# Editing a nanobody against a bacterial deaminase domain

The surface this nanobody covers is made of a pair of strands, the turn between them, and the helices on either side. Leucines, a valine and an isoleucine offer greasy patches, with polar and charged side chains around them. It belongs to a bacterial CMP/dCMP-type deaminase domain-containing protein.

Target sequence: MNHFIELALEEARKGMLAGKGGPFGAAVVKDGQVLSIACNEVLYSQDPTAHAEILAIRRASELLRNYDLSGCIIYATGSPCPMCLAAIMWANIKTVYYSASLEEAEQIGFRDSMIYRHLRGEESILDMNQIKSGAVLALYEEYGKLGKAIY

Starting nanobody: QVQLVESGGGLVQAGGSLRLSCAASGRISSRWSMGWFRQAPGKEREFVAAILQAYDITYYADSVKGRFTISRDNAKNTVYLQMNSLKPEDTAVYYCAASSRPGLSIDEEKYDYWGQGTQVTVSS

Modelled complex:
């Protein structure tokens, strides 16, 4: 049995039974060291973004004092939703292991498929409106002149 | 320079309980794991339990899960292993260990500091 998935599963079970959120868990690992384990805390925090993967990424970054999680692996009890996949990519995590498929999670009522359909152009969920601003563009130029990191 | 000293070992009858303590002298970061390993006569040293203070992460070997509890008292710089429902198979020298890298591991080679060990003997 993969013990990192088992750690994520145990955390998911504890969180679910404590009423923190859905039955989802995640662990972030680097060089065989577990940096974080988290469960879904959407109900606990009333935070729609408090998915297990998001919390695990945040806690691993805090433990390492680094936003760059290059070389880390994330283990999730279920296939990450599009929000969590984007977070994983922003963290520079290249390897994801997951157990339950997207379809298996949808069988218990957690539906990520509408987000995928929106991203593929098959469904319009968001009303996107652009407001052009020279001041915003000037701010971007200021950042470039400061020589700050691109992340 | 970290020194770890175990205590609390001894002889106990099967079904009994013992509490091991591991006192650390020197700096132990809250971002490091501390853990317990054990070695029975003629066997290789094996992982028992580990704790990382950050977010209270604990991990147990399957053979002790539900019977052993690892905990940490940061004010005393001490880690404990509460061992309940002891079996003759738990007879071993128990070693406290600490890692000098962030995170929790079950691999003994990730642990840089080791205690001298304390004998636990469980009689039938």
């Amino acid at each position: 049995m993969n013990h990192f998935i088992e750690l994520a599963l145990e955390e998911a079970r504890k969180g679910m039974l404590a009423g923190k959120g859905g039955p989802f868990g995640a662990a972030v690992v680097k060089d065989g060291q577990v940096l974080s384990i988290a469960c879904n805390e959407v109900l606990y925090s009333q935070d729609p973004t408090a998915h297990a993967e998001i919390l695990a990424i945040r806690r691993a970054s805090e433990l390492l004092r680094n936003y760059d999680l290059s070389g880390c692996i994330i283990y999730a009890t279920g296939s990450p939703c599009p929000m969590c996949l984007a977070a994983i990519m922003w963290a520079n995590i290249k390897t994801v292991y997951y157990s339950a498929s997207l379809e298996e999670a949808e069988q218990i009522g957690f539906r990520d498929s509408m987000i995928y359909r929106h991203l593929r152009g098959e469904e319009s969920i968001l009303d996107m409106n652009q407001i052009k601003s020279g001041a915003v563009l000037a701010l971007y130029e200021e950042y470039g002149k400061l020589g700050k990191a691109i992340y | 320079q970290v020194q770890l000293v175990e205590s609390g070992g001894g002889l106990v009858q099967a079904g009994g309980s013992l509490r091991l303590s591991c006192a650390a002298s020197g700096r132990i970061s809250s971002r490091w794991s501390m853990g317990w390993f054990r070695q029975a006569p003629g066997k290789e040293r094996e992982f028992v339990a580990a704790i990382l203070q950050a977010y209270d992460i604990t991990y147990y070997a399957d053979s002790v899960k539900g019977r052993f509890t690892i905990s940490r008292d940061n004010a005393k710089n001490t880690v404990y292993l509460q061992m309940n429902s002891l079996k003759p198979e738990d007879t071993a020298v128990y070693y406290c260990a600490a890692s000098s890298r962030p995170g929790l591991s079950i691999d003994e080679e990730k642990y840089d500091y080791w205690g001298q060990g304390t004998q636990v003997t469980v009689s039938s």

Residues are numbered sequentially along each chain, without an antibody numbering scheme. All structures and effects on binding here are computed rather than measured, and they may be mistaken. Each trial edits the baseline, meaning the best design so far, and is compared with it.

## Trial 1: Y to D at position 55

The binder's Y55, in CDR2, lies against target R59 and hydrogen bonds to target E62. This trial replaces it with aspartate.

Predicted binding is much weaker, and the variant has no reliable placement on the target. Aspartate loses the ring and brings a negative charge toward E62. That may matter in this starting interface, though it need not hold in every context.

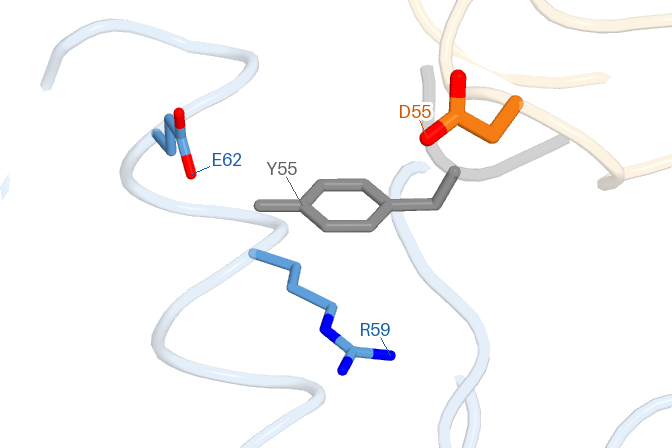
Y to D at position 55, overlaid on the earlier pose near R59 and E62, with the old side chain gray, the new one orange and target residues blue. Each close-up shows one of several predicted models, with close polar atoms joined by dashes; the text goes by what most predictions agree on, which may be fewer bonds.

## Trial 2: S to N at position 99

In the binder's CDR3, S99 makes no consistent contact with the target. It becomes asparagine.

Predicted affinity increases. N99 hydrogen bonds to target Q33, and the backbone of binder R101 now does too. The longer amide side chain probably reaches a partner that serine could not, and may help settle the loop. N99 joins the baseline.

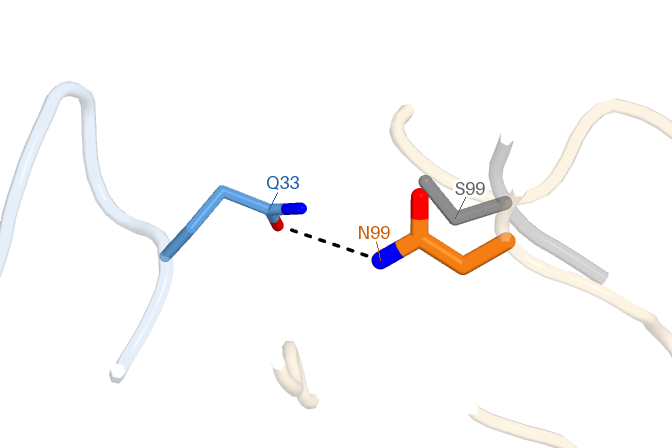
S to N at position 99, shown with target Q33.

## Trial 3: P to M at position 102

The binder's P102 rests on target L63 and L64, while its backbone hydrogen bonds to Q33. Methionine takes its place.

The predicted effect is strongly negative, with no dependable pose. Methionine is also hydrophobic, but it is long and flexible. Proline's compact ring likely both fits the leucines and holds CDR3 in shape.

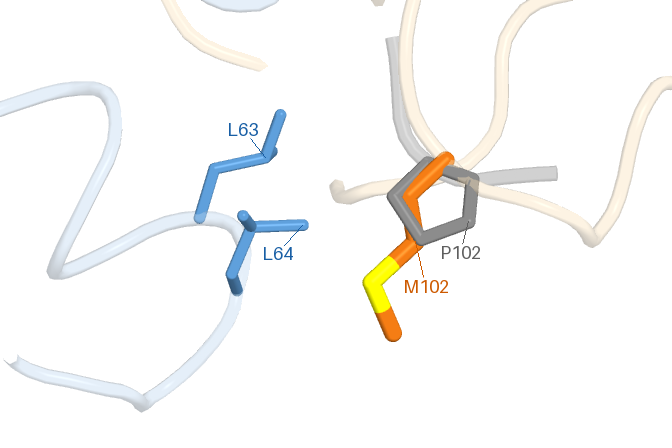
P to M at position 102, shown with target L63 and L64.

## Trial 4: Y to K at position 59 and R to K at position 101

Both positions become lysine. The binder's Y59, in CDR2, touches target L7, and its R101 bonds to Q33 through the backbone.

This variant is expected to be a far weaker binder, and its position on the target is uncertain. A charge beside the greasy L7 is a plausible cause, but the paired edits leave the blame unresolved.

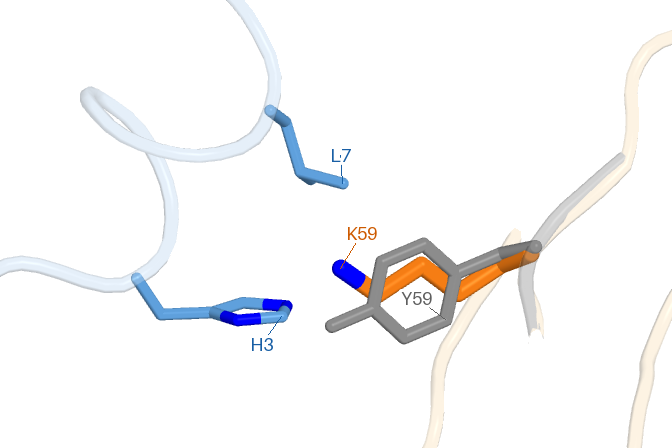
Y to K at position 59, overlaid on the earlier pose near target H3 and L7.

## Trial 5: L to I at position 104

The binder's L104 pairs with target V34 through a backbone-to-backbone hydrogen bond. Isoleucine moves the side chain's branch closer to that backbone.

Predicted affinity is essentially unchanged. I104 keeps the bond and adds side-chain contact with V34, while binder Y59 gains contact with V34 and K110 with Q33. The extra contacts bring no clear benefit, so the baseline keeps leucine.

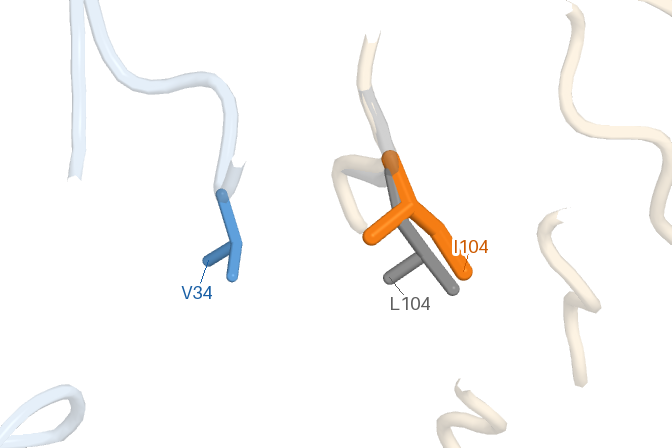
L to I at position 104, shown with target V34.

## Trial 6: G to D at position 103 and L to M at position 104

The binder's G103 only grazes target Q33, V34, L35 and L63, next to the backbone bond between L104 and V34. They become aspartate and methionine, respectively.

Predicted affinity decreases sharply, and no convincing pose emerges. There may be little room for a charged side chain where glycine sits, although methionine could also be responsible.

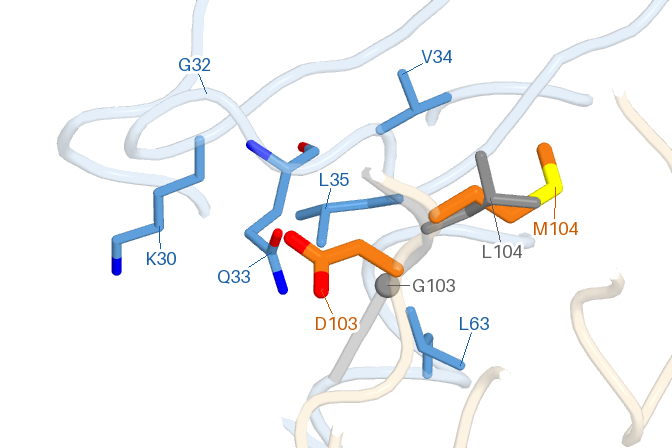
G to D at position 103 and L to M at position 104, overlaid on the earlier pose near target K30, G32, Q33, V34, L35 and L63.

## Trial 7: R to F at position 31

In CDR1, the binder's R31 leans on target L63 and R65, placing two positive charges close together. Phenylalanine removes the binder's charge there.

The edit is expected to reduce affinity greatly, and the complex is no longer modelled with confidence. Arginine's flexible reach, and its ability to bond to the L63 backbone as in the starting design, may outweigh any repulsion.

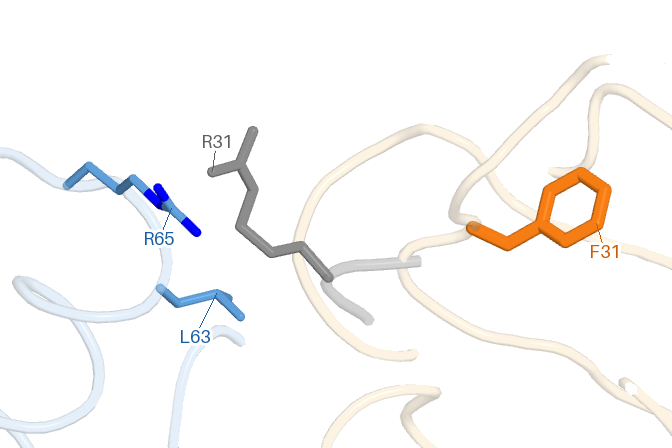
R to F at position 31, overlaid on the earlier pose near target L63 and R65.

## Trial 8: I to F at position 106

The binder's I106, in CDR3, has no lasting contact with the target. Here it becomes phenylalanine.

Predicted binding is stronger. F106 lies against target H3 and F4, and binder I57 picks up contact with I37. The larger ring appears to span the gap to the target's first helix, where it meets other aromatic side chains. F106 is carried forward alongside N99.

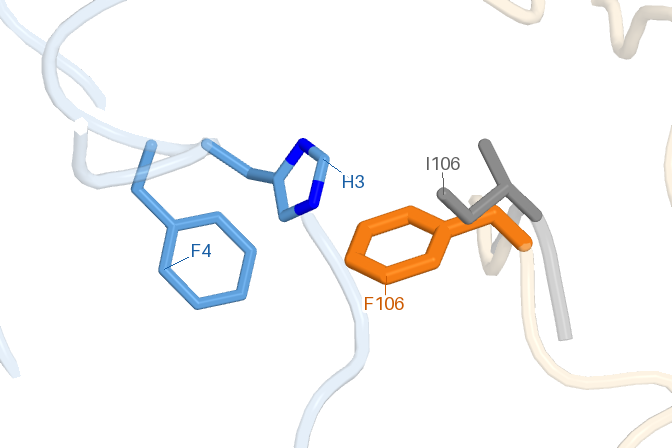
I to F at position 106, shown with target H3 and F4.

## Trial 9: R to N at position 31 and Y to F at position 59

In this baseline, binder R31 touches target L63 and hydrogen bonds to its backbone, still close to R65. Binder Y59 contacts H3 and L7 and hydrogen bonds to H3. The edits shorten the first side chain and remove the hydroxyl from the second.

The pair has a large negative predicted effect and yields no trustworthy pose. Asparagine may be too short to reach L63, echoing the earlier loss of arginine, but this trial cannot separate the edits.

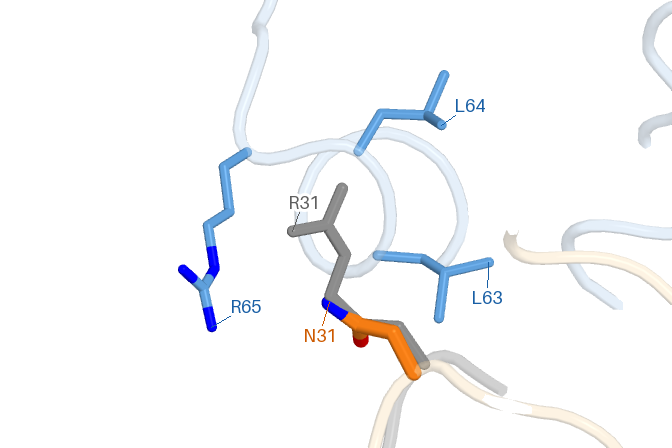
R to N at position 31, overlaid on the earlier pose near target L63, L64 and R65.

## Trial 10: Y to A at position 55 and S to K at position 105

Alanine replaces binder Y55, which contacts target R59 and bonds to E62. Lysine replaces binder S105, which just brushes G32 and Q33.

Predicted binding is far weaker, with no settled placement. Either the missing ring or a long, charged side chain beside the target's turn could be the cause.

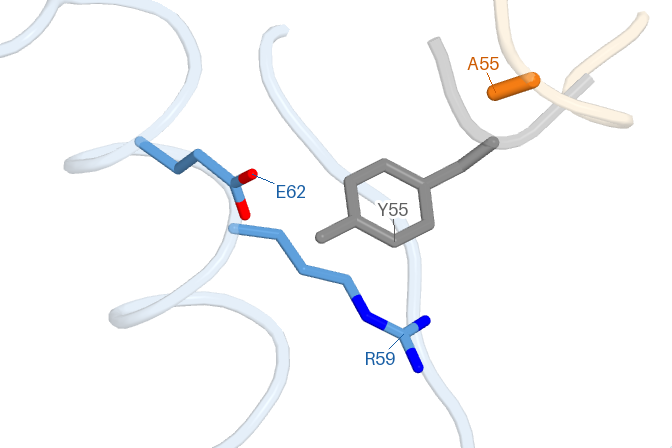
Y to A at position 55, overlaid on the earlier pose near target R59 and E62.

## Trial 11: L to I at position 104

This edit returns on a baseline that now includes F106. Binder L104 still makes its backbone bond to target V34.

This time, predicted affinity decreases. I104 again keeps the bond and touches V34, but binder I57 loses contact with I37 and F106 loses F4. A small shift in the loop may cost more nearby than it gains locally. Leucine stays.

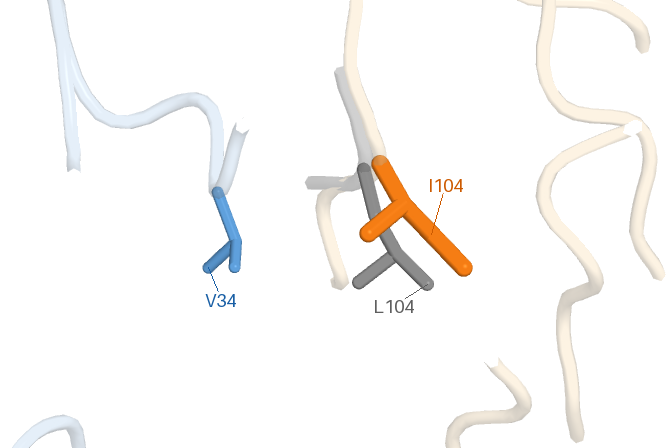
L to I at position 104, shown with target V34.

## Trial 12: I to Q at position 57 and S to G at position 105

The binder's I57, in CDR2, sits against target S36 and I37, while S105 skims G32 and Q33. They become glutamine and glycine, respectively.

A much weaker binder is expected, and no pose is well supported. Glutamine puts a polar group on a partly greasy strand, and glycine may loosen CDR3. Their separate effects are unknown.

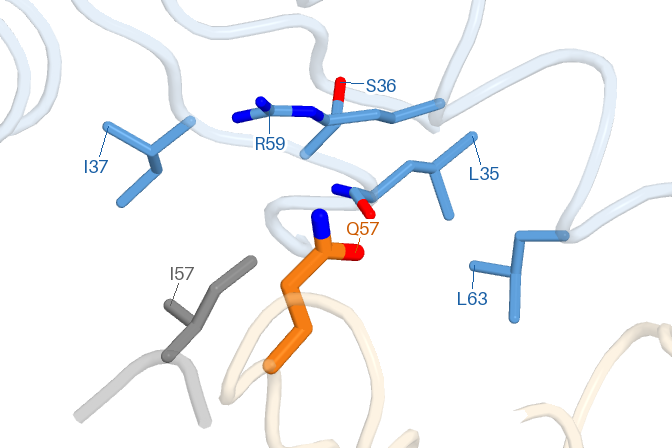
I to Q at position 57, overlaid on the earlier pose near target L35, S36, I37, R59 and L63.

## Trial 13: L to I at position 52

The binder's L52, in CDR2, touches target L63. Isoleucine keeps its size and greasiness but changes its shape.

Predicted affinity falls steeply, and the variant cannot be placed reliably. The contacts do not explain so large an effect, though branching near the backbone might disturb a close fit.

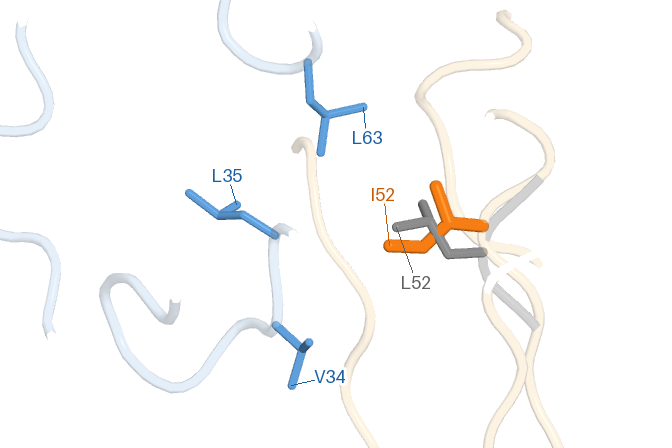
L to I at position 52, shown with target V34, L35 and L63.

## Trial 14: Y to F at position 59 and L to I at position 104

Binder Y59 hydrogen bonds to target H3 and rests on H3 and L7, while L104 pairs with the V34 backbone. This trial combines phenylalanine at the first position with isoleucine at the second.

Together, the edits are expected to enhance affinity. F59 gives up H3 and contacts L7, V34 and I37. I104 keeps its backbone bond and touches V34, although F106 loses F4.

Isoleucine alone lowered predicted affinity on this same baseline, so adding F59 makes the difference. Without a hydroxyl, the ring probably settles more easily among the greasy residues. Whether it needs I104 is untested, and both edits enter the baseline.

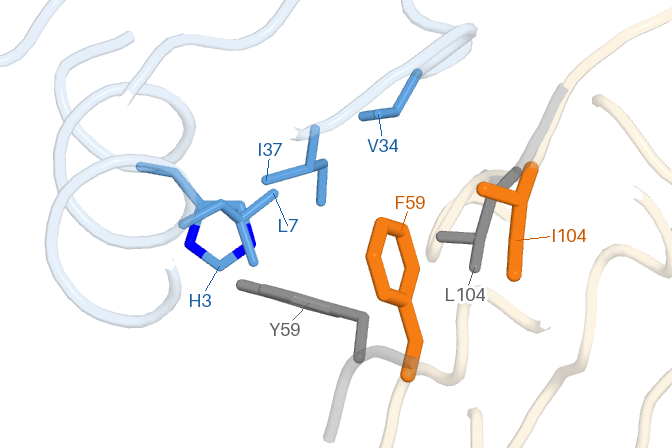
Y to F at position 59 and L to I at position 104, shown with target H3, L7, V34 and I37.

## Trial 15: Y to D at position 55

Binder Y55 still lies against target R59 but no longer bonds to E62. Aspartate is tried again.

Predicted binding is about the same. D55 has no consistent target contact, and binder P102 loses its contact with L63. The contrast with trial 1 suggests that the accumulated edits have made the interface less dependent on this tyrosine. The baseline keeps Y55.

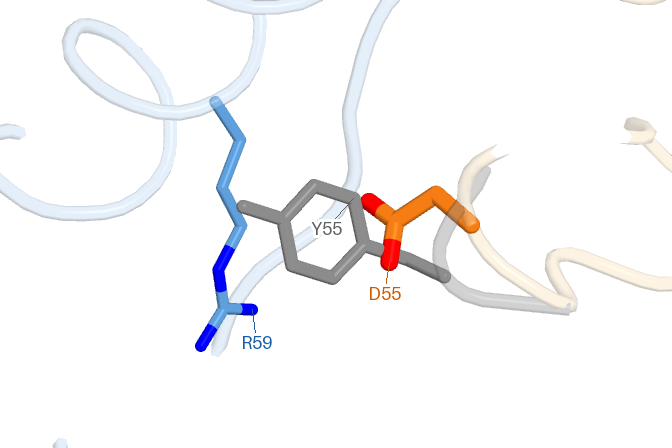
Y to D at position 55, shown with target R59.

## The resulting design

The best design comes from trial 14 and carries F59, N99, I104 and F106. Its predicted binding is much stronger than that of the start, and its modelled interface is moderately confident.

Final nanobody: QVQLVESGGGLVQAGGSLRLSCAASGRISSRWSMGWFRQAPGKEREFVAAILQAYDITFYADSVKGRFTISRDNAKNTVYLQMNSLKPEDTAVYYCAANSRPGISFDEEKYDYWGQGTQVTVSS

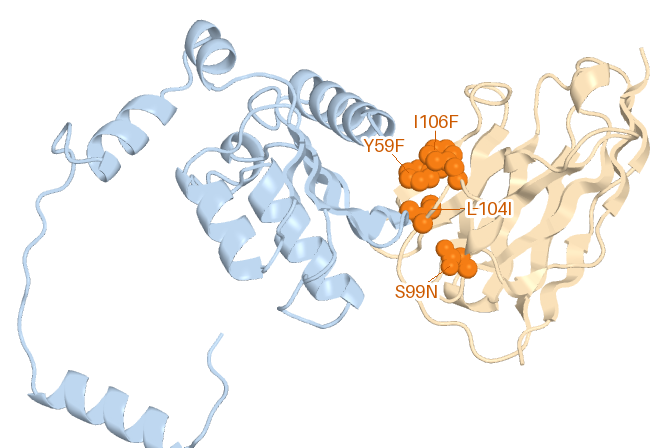
The final complex, with the target pale blue, the binder pale orange and side chains that differ from the start as orange spheres.

## What this target wants from a binder

The predictions favor hydrogen bonds along the target's exposed strand and turn. Binder N99 and the backbones of R101 and P102 bond to Q33, position 104 pairs with V34, and K110 reaches the D31 backbone.

Around that polar core, they favor well-fitted hydrophobic side chains: phenylalanine at binder position 59 for L7, V34 and I37, phenylalanine at 106 for H3, and L52 and P102 for L63. Isoleucine at 104 is supported only together with F59, and Y55 matters less once the other edits are present.

The predictions argue against replacing binder R31, L52 or P102, even where a swap looks conservative or removes a charge clash. More tentatively, because the evidence comes from paired edits, they favor keeping I57, G103 and S105 and avoiding a charge at position 59.